# Nanobody variants against archaeal translation initiation factor 1A

Target, translation initiation factor 1A from Archaea: MKIRIPKEGEILGEVIGMMGGSRVQVKCSDGKERLCRIPGNIRRFIWVREGDVVVVEPWEIDGDRKGDVKWRYTKVQADWLRRKGYYKD

Starting nanobody, numbered sequentially along the chain: QLQLVESGGGLVQAGGSMRLSCAASGSIDAYADGWHRQAPGKQRELVAAINGDETRYDDSVKGRFTISRDNTKNTVYLQMNSLKVEDTAVYYCARIDVFDPDYDYWGQGTQVTVSS

The predicted pose of the binder on its target:
Amino acid sequence: MKIRIPKEGEILGEVIGMMGGSRVQVKCSDGKERLCRIPGNIRRFIWVREGDVVVVEPWEIDGDRKGDVKWRYTKVQADWLRRKGYYKD
Amino acid sequence: QLQLVESGGGLVQAGGSMRLSCAASGSIDAYADGWHRQAPGKQRELVAAINGDETRYDDSVKGRFTISRDNTKNTVYLQMNSLKVEDTAVYYCARIDVFDPDYDYWGQGTQVTVSS
Repeated sequence: MKIRIPKEGEILGEVIGMMGGSRVQVKCSDGKERLCRIPGNIRRFIWVREGDVVVVEPWEIDGDRKGDVKWRYTKVQADWLRRKGYYKD
Repeated sequence: QLQLVESGGGLVQAGGSMRLSCAASGSIDAYADGWHRQAPGKQRELVAAINGDETRYDDSVKGRFTISRDNTKNTVYLQMNSLKVEDTAVYYCARIDVFDPDYDYWGQGTQVTVSS
């Protein structure tokens, strides 16, 4: 099964806190921490937990601090992304 | 197009076990699967999810339900043990496209009824 690579405008990060209300704090690979929401279509298929590596789409407005979670990787997939240079934490 | 068909539901006594199957026809490059349920008058809820080798469960079913996948049969399973009356619901399997998560696919559902 193929591993999703971040699209243009997307960035990887690690969930560092659960904020309630379907929101998570994410430390992104660009060094910024973002409060990210988990949209309903994503939330219906994946549960996101602290320590997960996720794809973040920063918002057009306030994107240095806010974003949407677009996907979640398994531990194996996240390790693969690190080895291949797609993810630097 | 991808189609999902559930089977294996029915009537079972509390404390019993049941295995649901979700056969997929067609393919997509990368996906995650979930089992959802909807009790009468309730919202549909995710109870088990599988993505690659990882499985995750709602707290109400953890330790009792197991999601698994057989890729050679393109089939996802939900093994339900120690069933309770509150597990009574229509169970749906669903598949979401990893590369385009706005596309998801749902089965028609299979009824599970747990009697006391």

All structures and outcomes described here were computed, and none was measured in the laboratory.

1. Arg95Trp replaced a CDR3 arginine that only grazed the target's Phe45. Predicted binding was reduced, and the starting nanobody remained the current lead. The variant could not be placed reliably on the target, and the arginine's marginal contact did not explain why.

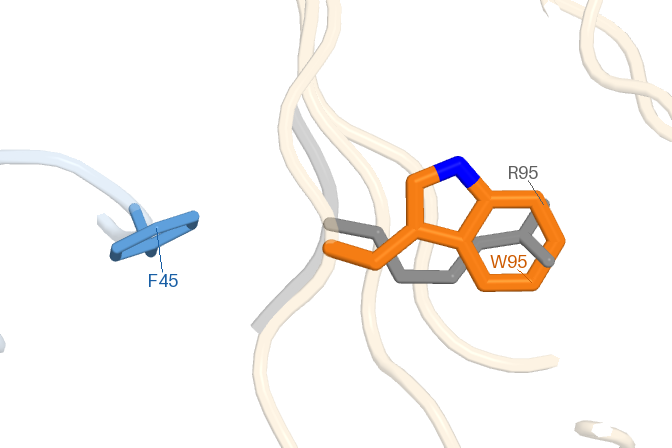
Arg95Trp beside target Phe45, with the old side chain in gray, the new one in orange and the target in blue. Throughout, dashed lines are the polar contacts of just the one model drawn; some don't hold up in repeat predictions, and the text doesn't count them.

2. Tyr57Pro changed a CDR2 residue that lay at the fringe of target Trp47 and Arg49. Predicted binding was essentially unchanged, and the change was not kept. Proline still brushed Trp47, while the backbone of binder Val98 lost its hydrogen bond to target Arg4. The tyrosine ring probably contributed little.

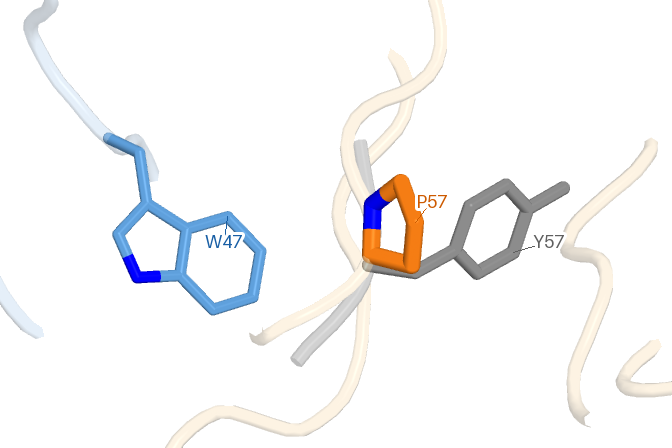
Tyr57Pro with the target's Trp47.

3. Ile96Leu altered a CDR3 side chain that rested against two aromatic residues of the target, Phe45 and Trp71. The change was expected to hurt and was set aside. No dependable binding arrangement emerged. Since leucine matches isoleucine in size and differs in branching, the fit against these rings seemed to depend on shape.

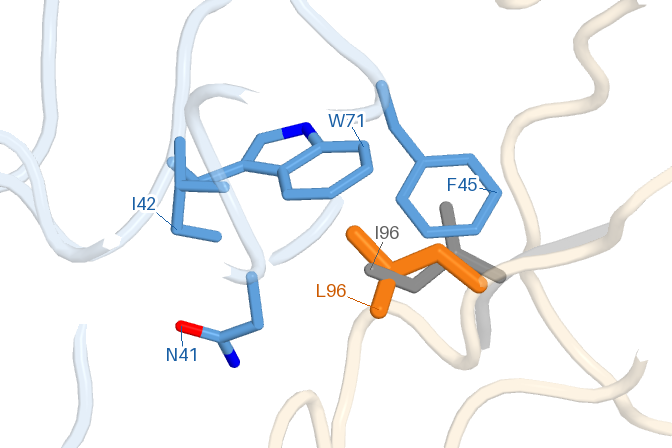
Ile96Leu among target Asn41, Ile42, Phe45 and Trp71.

4. Ala30Gly removed a CDR1 methyl group that touched target Met1. Predicted binding was reduced, so alanine stayed. The variant's position on the target was uncertain. Besides giving up a small nonpolar contact, glycine may have made the loop more flexible and costlier to order.

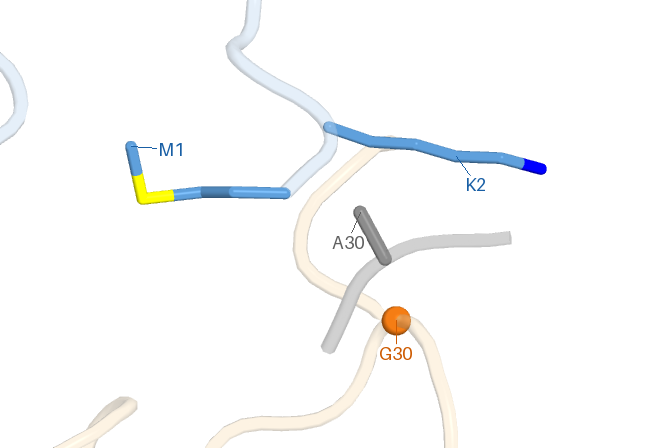
Ala30Gly near target Met1 and Lys2.

5. Ala32Ser added a hydroxyl to a CDR1 residue lying against target Trp71. This left predicted binding about the same, and the current lead stood. Serine kept the contact, although binder Ala30 and Tyr31 parted from target Met1, and binder Ala49 from target Trp47. The site apparently tolerated a small polar group.

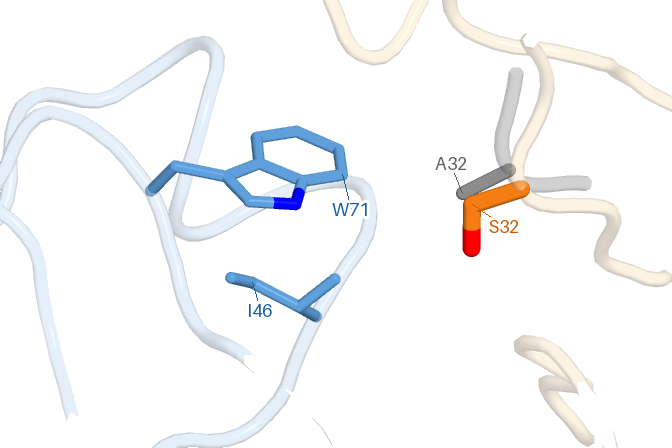
Ala32Ser with target Ile46 and Trp71.

6. Glu54Lys reversed a charge in CDR2, where glutamate formed a salt bridge with target Arg72, touched Thr74 and hydrogen-bonded to the backbone of Lys75. Predicted binding was greatly reduced, and the variant was dropped. It gave no convincing complex, plausibly because lysine broke the ion pair and brought positive charge to an already basic patch.

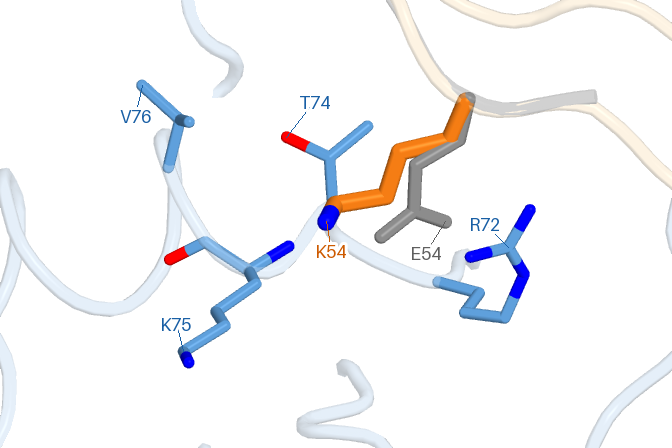
Glu54Lys laid onto the earlier design's pose, with target Arg72, Thr74, Lys75 and Val76.

7. Pro101Leu replaced a CDR3 proline that touched target Ile42 and made a hydrogen bond from its backbone to target Asn41. Predicted binding improved, and this variant became the current lead. Leucine kept the Ile42 contact and also reached target Lys70 and Trp71. The broader nonpolar contact probably outweighed the losses: binder residues 101 and 102 no longer bonded to Asn41, and binder Ala30 and Tyr31 left target Met1.

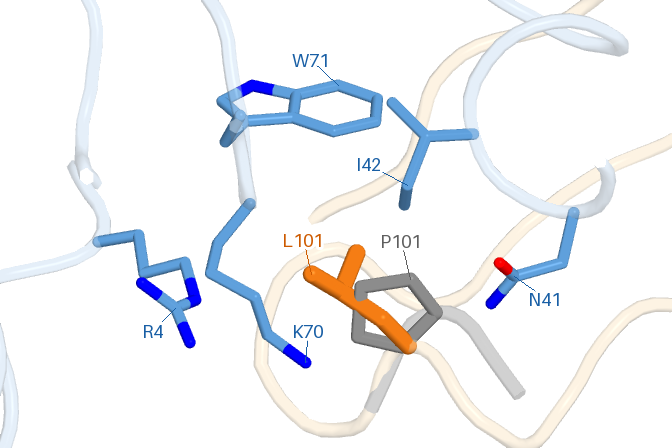
Pro101Leu among target Arg4, Asn41, Ile42, Lys70 and Trp71.

8. Ile96Arg put a long, charged side chain in place of the isoleucine against target Phe45 and Trp71. It was expected to hurt severely and was not retained. The complex could not be modelled with confidence. Arginine can stack on aromatic rings, but this site, where leucine had also fared poorly, appeared to need isoleucine's compact nonpolar shape.

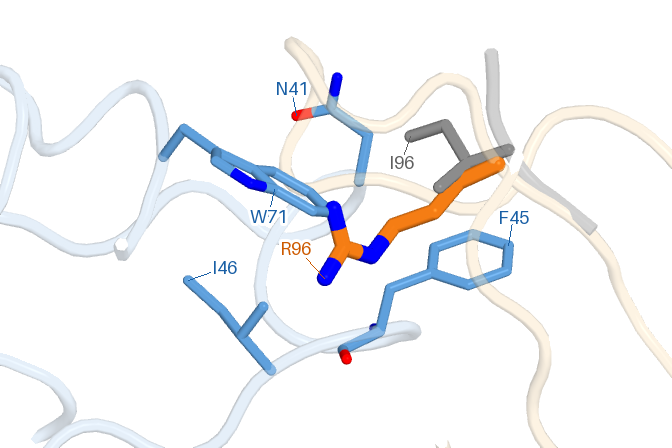
Ile96Arg superimposed on the earlier design's pose, with target Asn41, Phe45, Ile46 and Trp71.

9. Glu54Leu substituted a nonpolar residue for the glutamate that paired with target Arg72 and touched Thr74. A large reduction in predicted binding followed, and glutamate stayed. Again no reliable placement was found. Because a neutral replacement suffered as lysine had, loss of the carboxylate was the likely common cause.

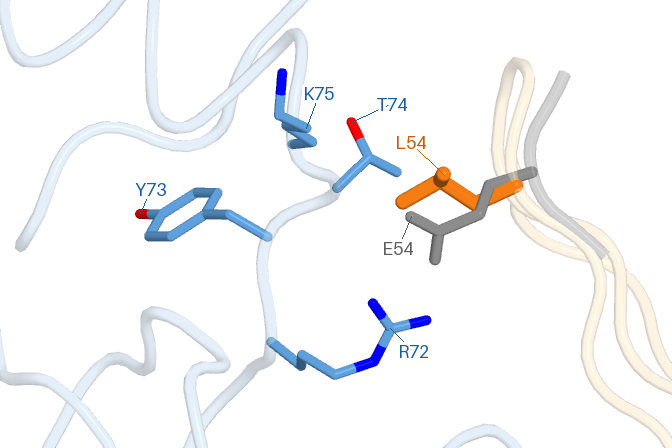
Glu54Leu laid onto the earlier design's pose, with target Arg72, Tyr73, Thr74 and Lys75.

10. Arg56Trp changed a CDR2 arginine that formed a salt bridge with target Asp52 and a hydrogen bond to the backbone of target Trp47. It also lay against the target's Trp47, Arg49 and Arg72, despite sharing a charge with the last two. Predicted binding was sharply reduced, leaving the current lead in place. The variant had no well-defined binding mode. Arginine's polar bonds were presumably worth more than any relief from repulsion.

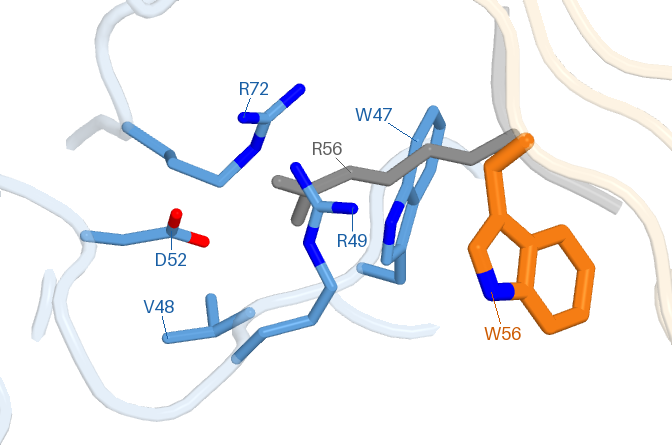
Arg56Trp among target Trp47, Val48, Arg49, Asp52 and Arg72.

11. Arg56Tyr exchanged the same arginine, with its links to target Asp52 and Trp47, for a hydroxyl-bearing ring. The change was expected to hurt greatly and was discarded. The modelled complex was again unreliable. Neither aromatic residue could form a salt bridge with Asp52, which suggested that arginine's charge and reach mattered here.

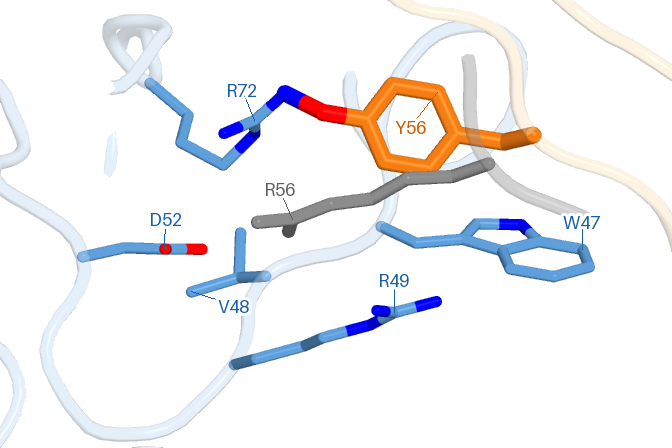
Arg56Tyr among target Trp47, Val48, Arg49, Asp52 and Arg72.

12. Asp104Glu lengthened an acidic CDR3 residue that, in the current lead, touched only target Phe45. With predicted binding improved, the change was carried forward alongside Pro101Leu. Glutamate kept that contact and formed a salt bridge with target Arg44, as aspartate had in the starting design. The extra methylene probably brought this partner within easier reach.

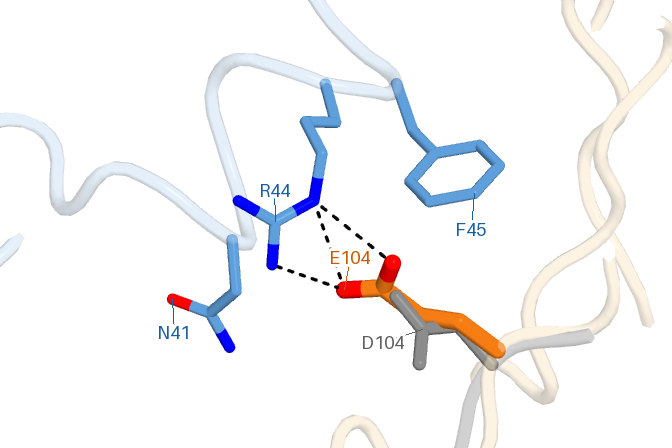
Asp104Glu with target Asn41, Arg44 and Phe45.

13. Asp29Arg reversed the charge of a CDR1 residue that lay against target Lys2 and formed a salt bridge with it. Predicted binding was reduced, and aspartate was kept. Arginine made only glancing contact with Lys2, consistent with an attraction having turned into a repulsion.

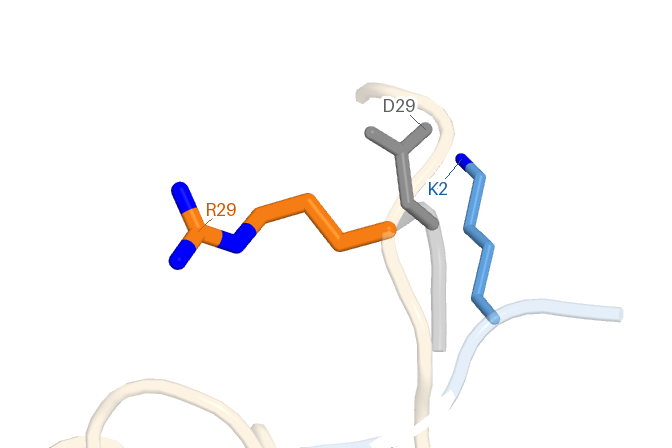
Asp29Arg beside target Lys2.

14. Phe99Tyr added a hydroxyl to the CDR3 ring that rested on target Lys2, Ile3 and Arg4. Predicted binding was effectively unchanged, so the current lead stood. Tyrosine still touched Ile3 and Arg4, hydrogen-bonded to the target backbone at Ile3 and Ile5, and bonded through its own backbone to target Lys7. Meanwhile binder Glu54 lost its bond to the backbone of target Lys75. That loss, and the cost of stripping water from polar groups, may have offset the gains.

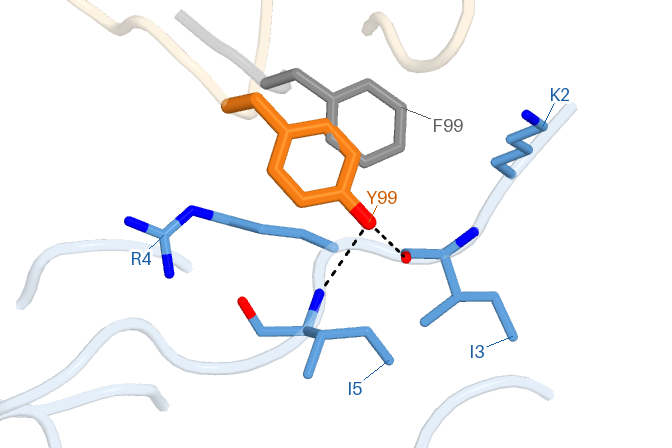
Phe99Tyr with target Lys2, Ile3, Arg4 and Ile5.

15. Phe99Leu replaced the same ring, lying along target Lys2, Ile3 and Arg4, with a smaller aliphatic group. The change was expected to help and joined the current lead. Leucine touched Arg4 and, like tyrosine, bonded through its backbone to target Lys7. In the binder's CDR1, Asp29 gained a backbone-to-backbone hydrogen bond with target Lys2, Ala30 met the same lysine, and Tyr31 returned to target Met1. Removing the ring may have let the target's N-terminus settle against CDR1.

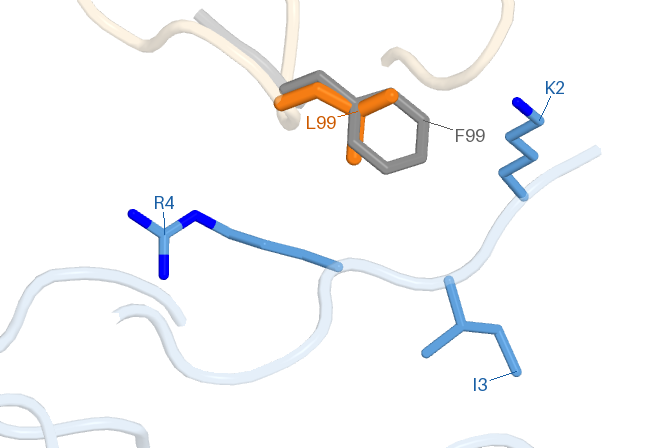
Phe99Leu with target Lys2, Ile3 and Arg4.

16. Glu104Tyr put an aromatic ring where glutamate paired with target Arg44 and touched Phe45. This reduced predicted binding and was not adopted. Tyrosine kept the Phe45 contact, but the salt bridge disappeared, as did the contact of binder Trp106 with Arg44. Packing alone seemed a poor substitute for the charge.

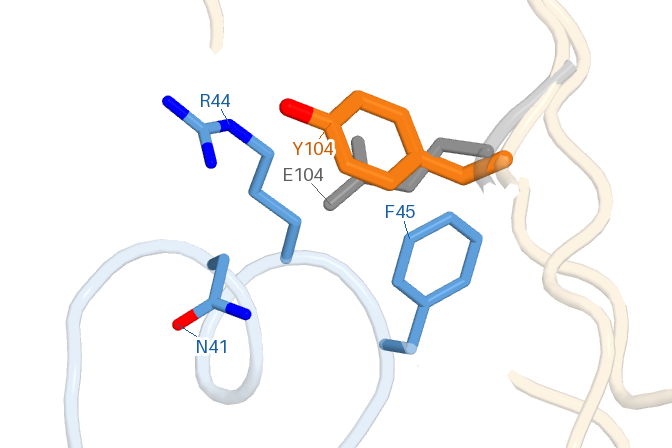
Glu104Tyr with target Asn41, Arg44 and Phe45.

17. Leu101Ile moved the branch point of the side chain that spanned target Ile42, Lys70 and Trp71. Predicted binding was reduced, and leucine stayed. Isoleucine touched Ile42 and Lys70 and restored the hydrogen bond from its backbone to target Asn41, but missed Trp71. Proline had also made that bond and missed that ring, so reaching Trp71 was probably the more valuable interaction.

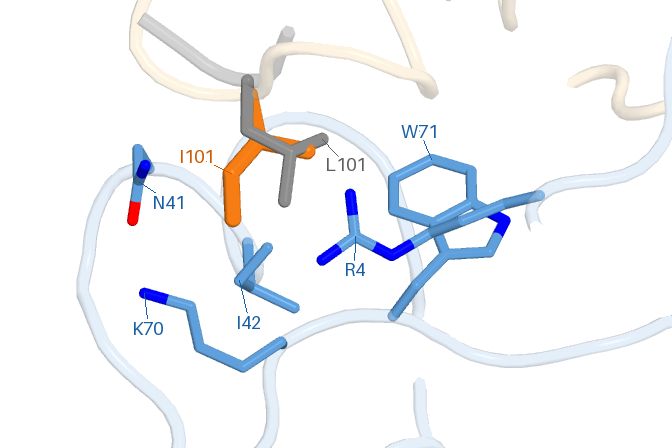
Leu101Ile among target Arg4, Asn41, Ile42, Lys70 and Trp71.

The best design overall was Phe99Leu + Pro101Leu + Asp104Glu. Its predicted binding was greatly improved over the start, and its interface was modelled with confidence.

Final sequence: QLQLVESGGGLVQAGGSMRLSCAASGSIDAYADGWHRQAPGKQRELVAAINGDETRYDDSVKGRFTISRDNTKNTVYLQMNSLKVEDTAVYYCARIDVLDLDYEYWGQGTQVTVSS

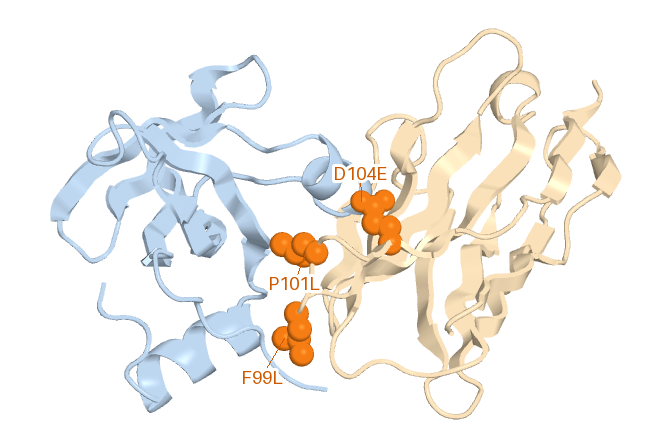
The whole final complex, with the target in pale blue, the binder in pale orange and the side chains that differ from the start as orange spheres.

Against this target, the predictions favored a closely fitted aliphatic CDR3. Binder Ile96 lay against target Phe45 and Trp71, and binder Leu101 spanned target Ile42, Lys70 and Trp71. Branching mattered, with isoleucine preferred at 96 and leucine at 101. At binder position 99, leucine was favored over either aromatic residue, apparently because it allowed CDR1 to engage the target's N-terminus.

Around this core, the predictions favored complementary charges: binder Asp29 for target Lys2, binder Glu54 for target Arg72, binder Glu104 for target Arg44, and binder Arg56 for target Asp52. Binder positions 32 and 57 each tolerated the one change tried. The largest predicted penalties came from replacing the binder's Glu54 or Arg56 and from putting arginine at 96. The predictions also argued against a positive charge at 29, glycine at 30, tryptophan at 95 and tyrosine at 104.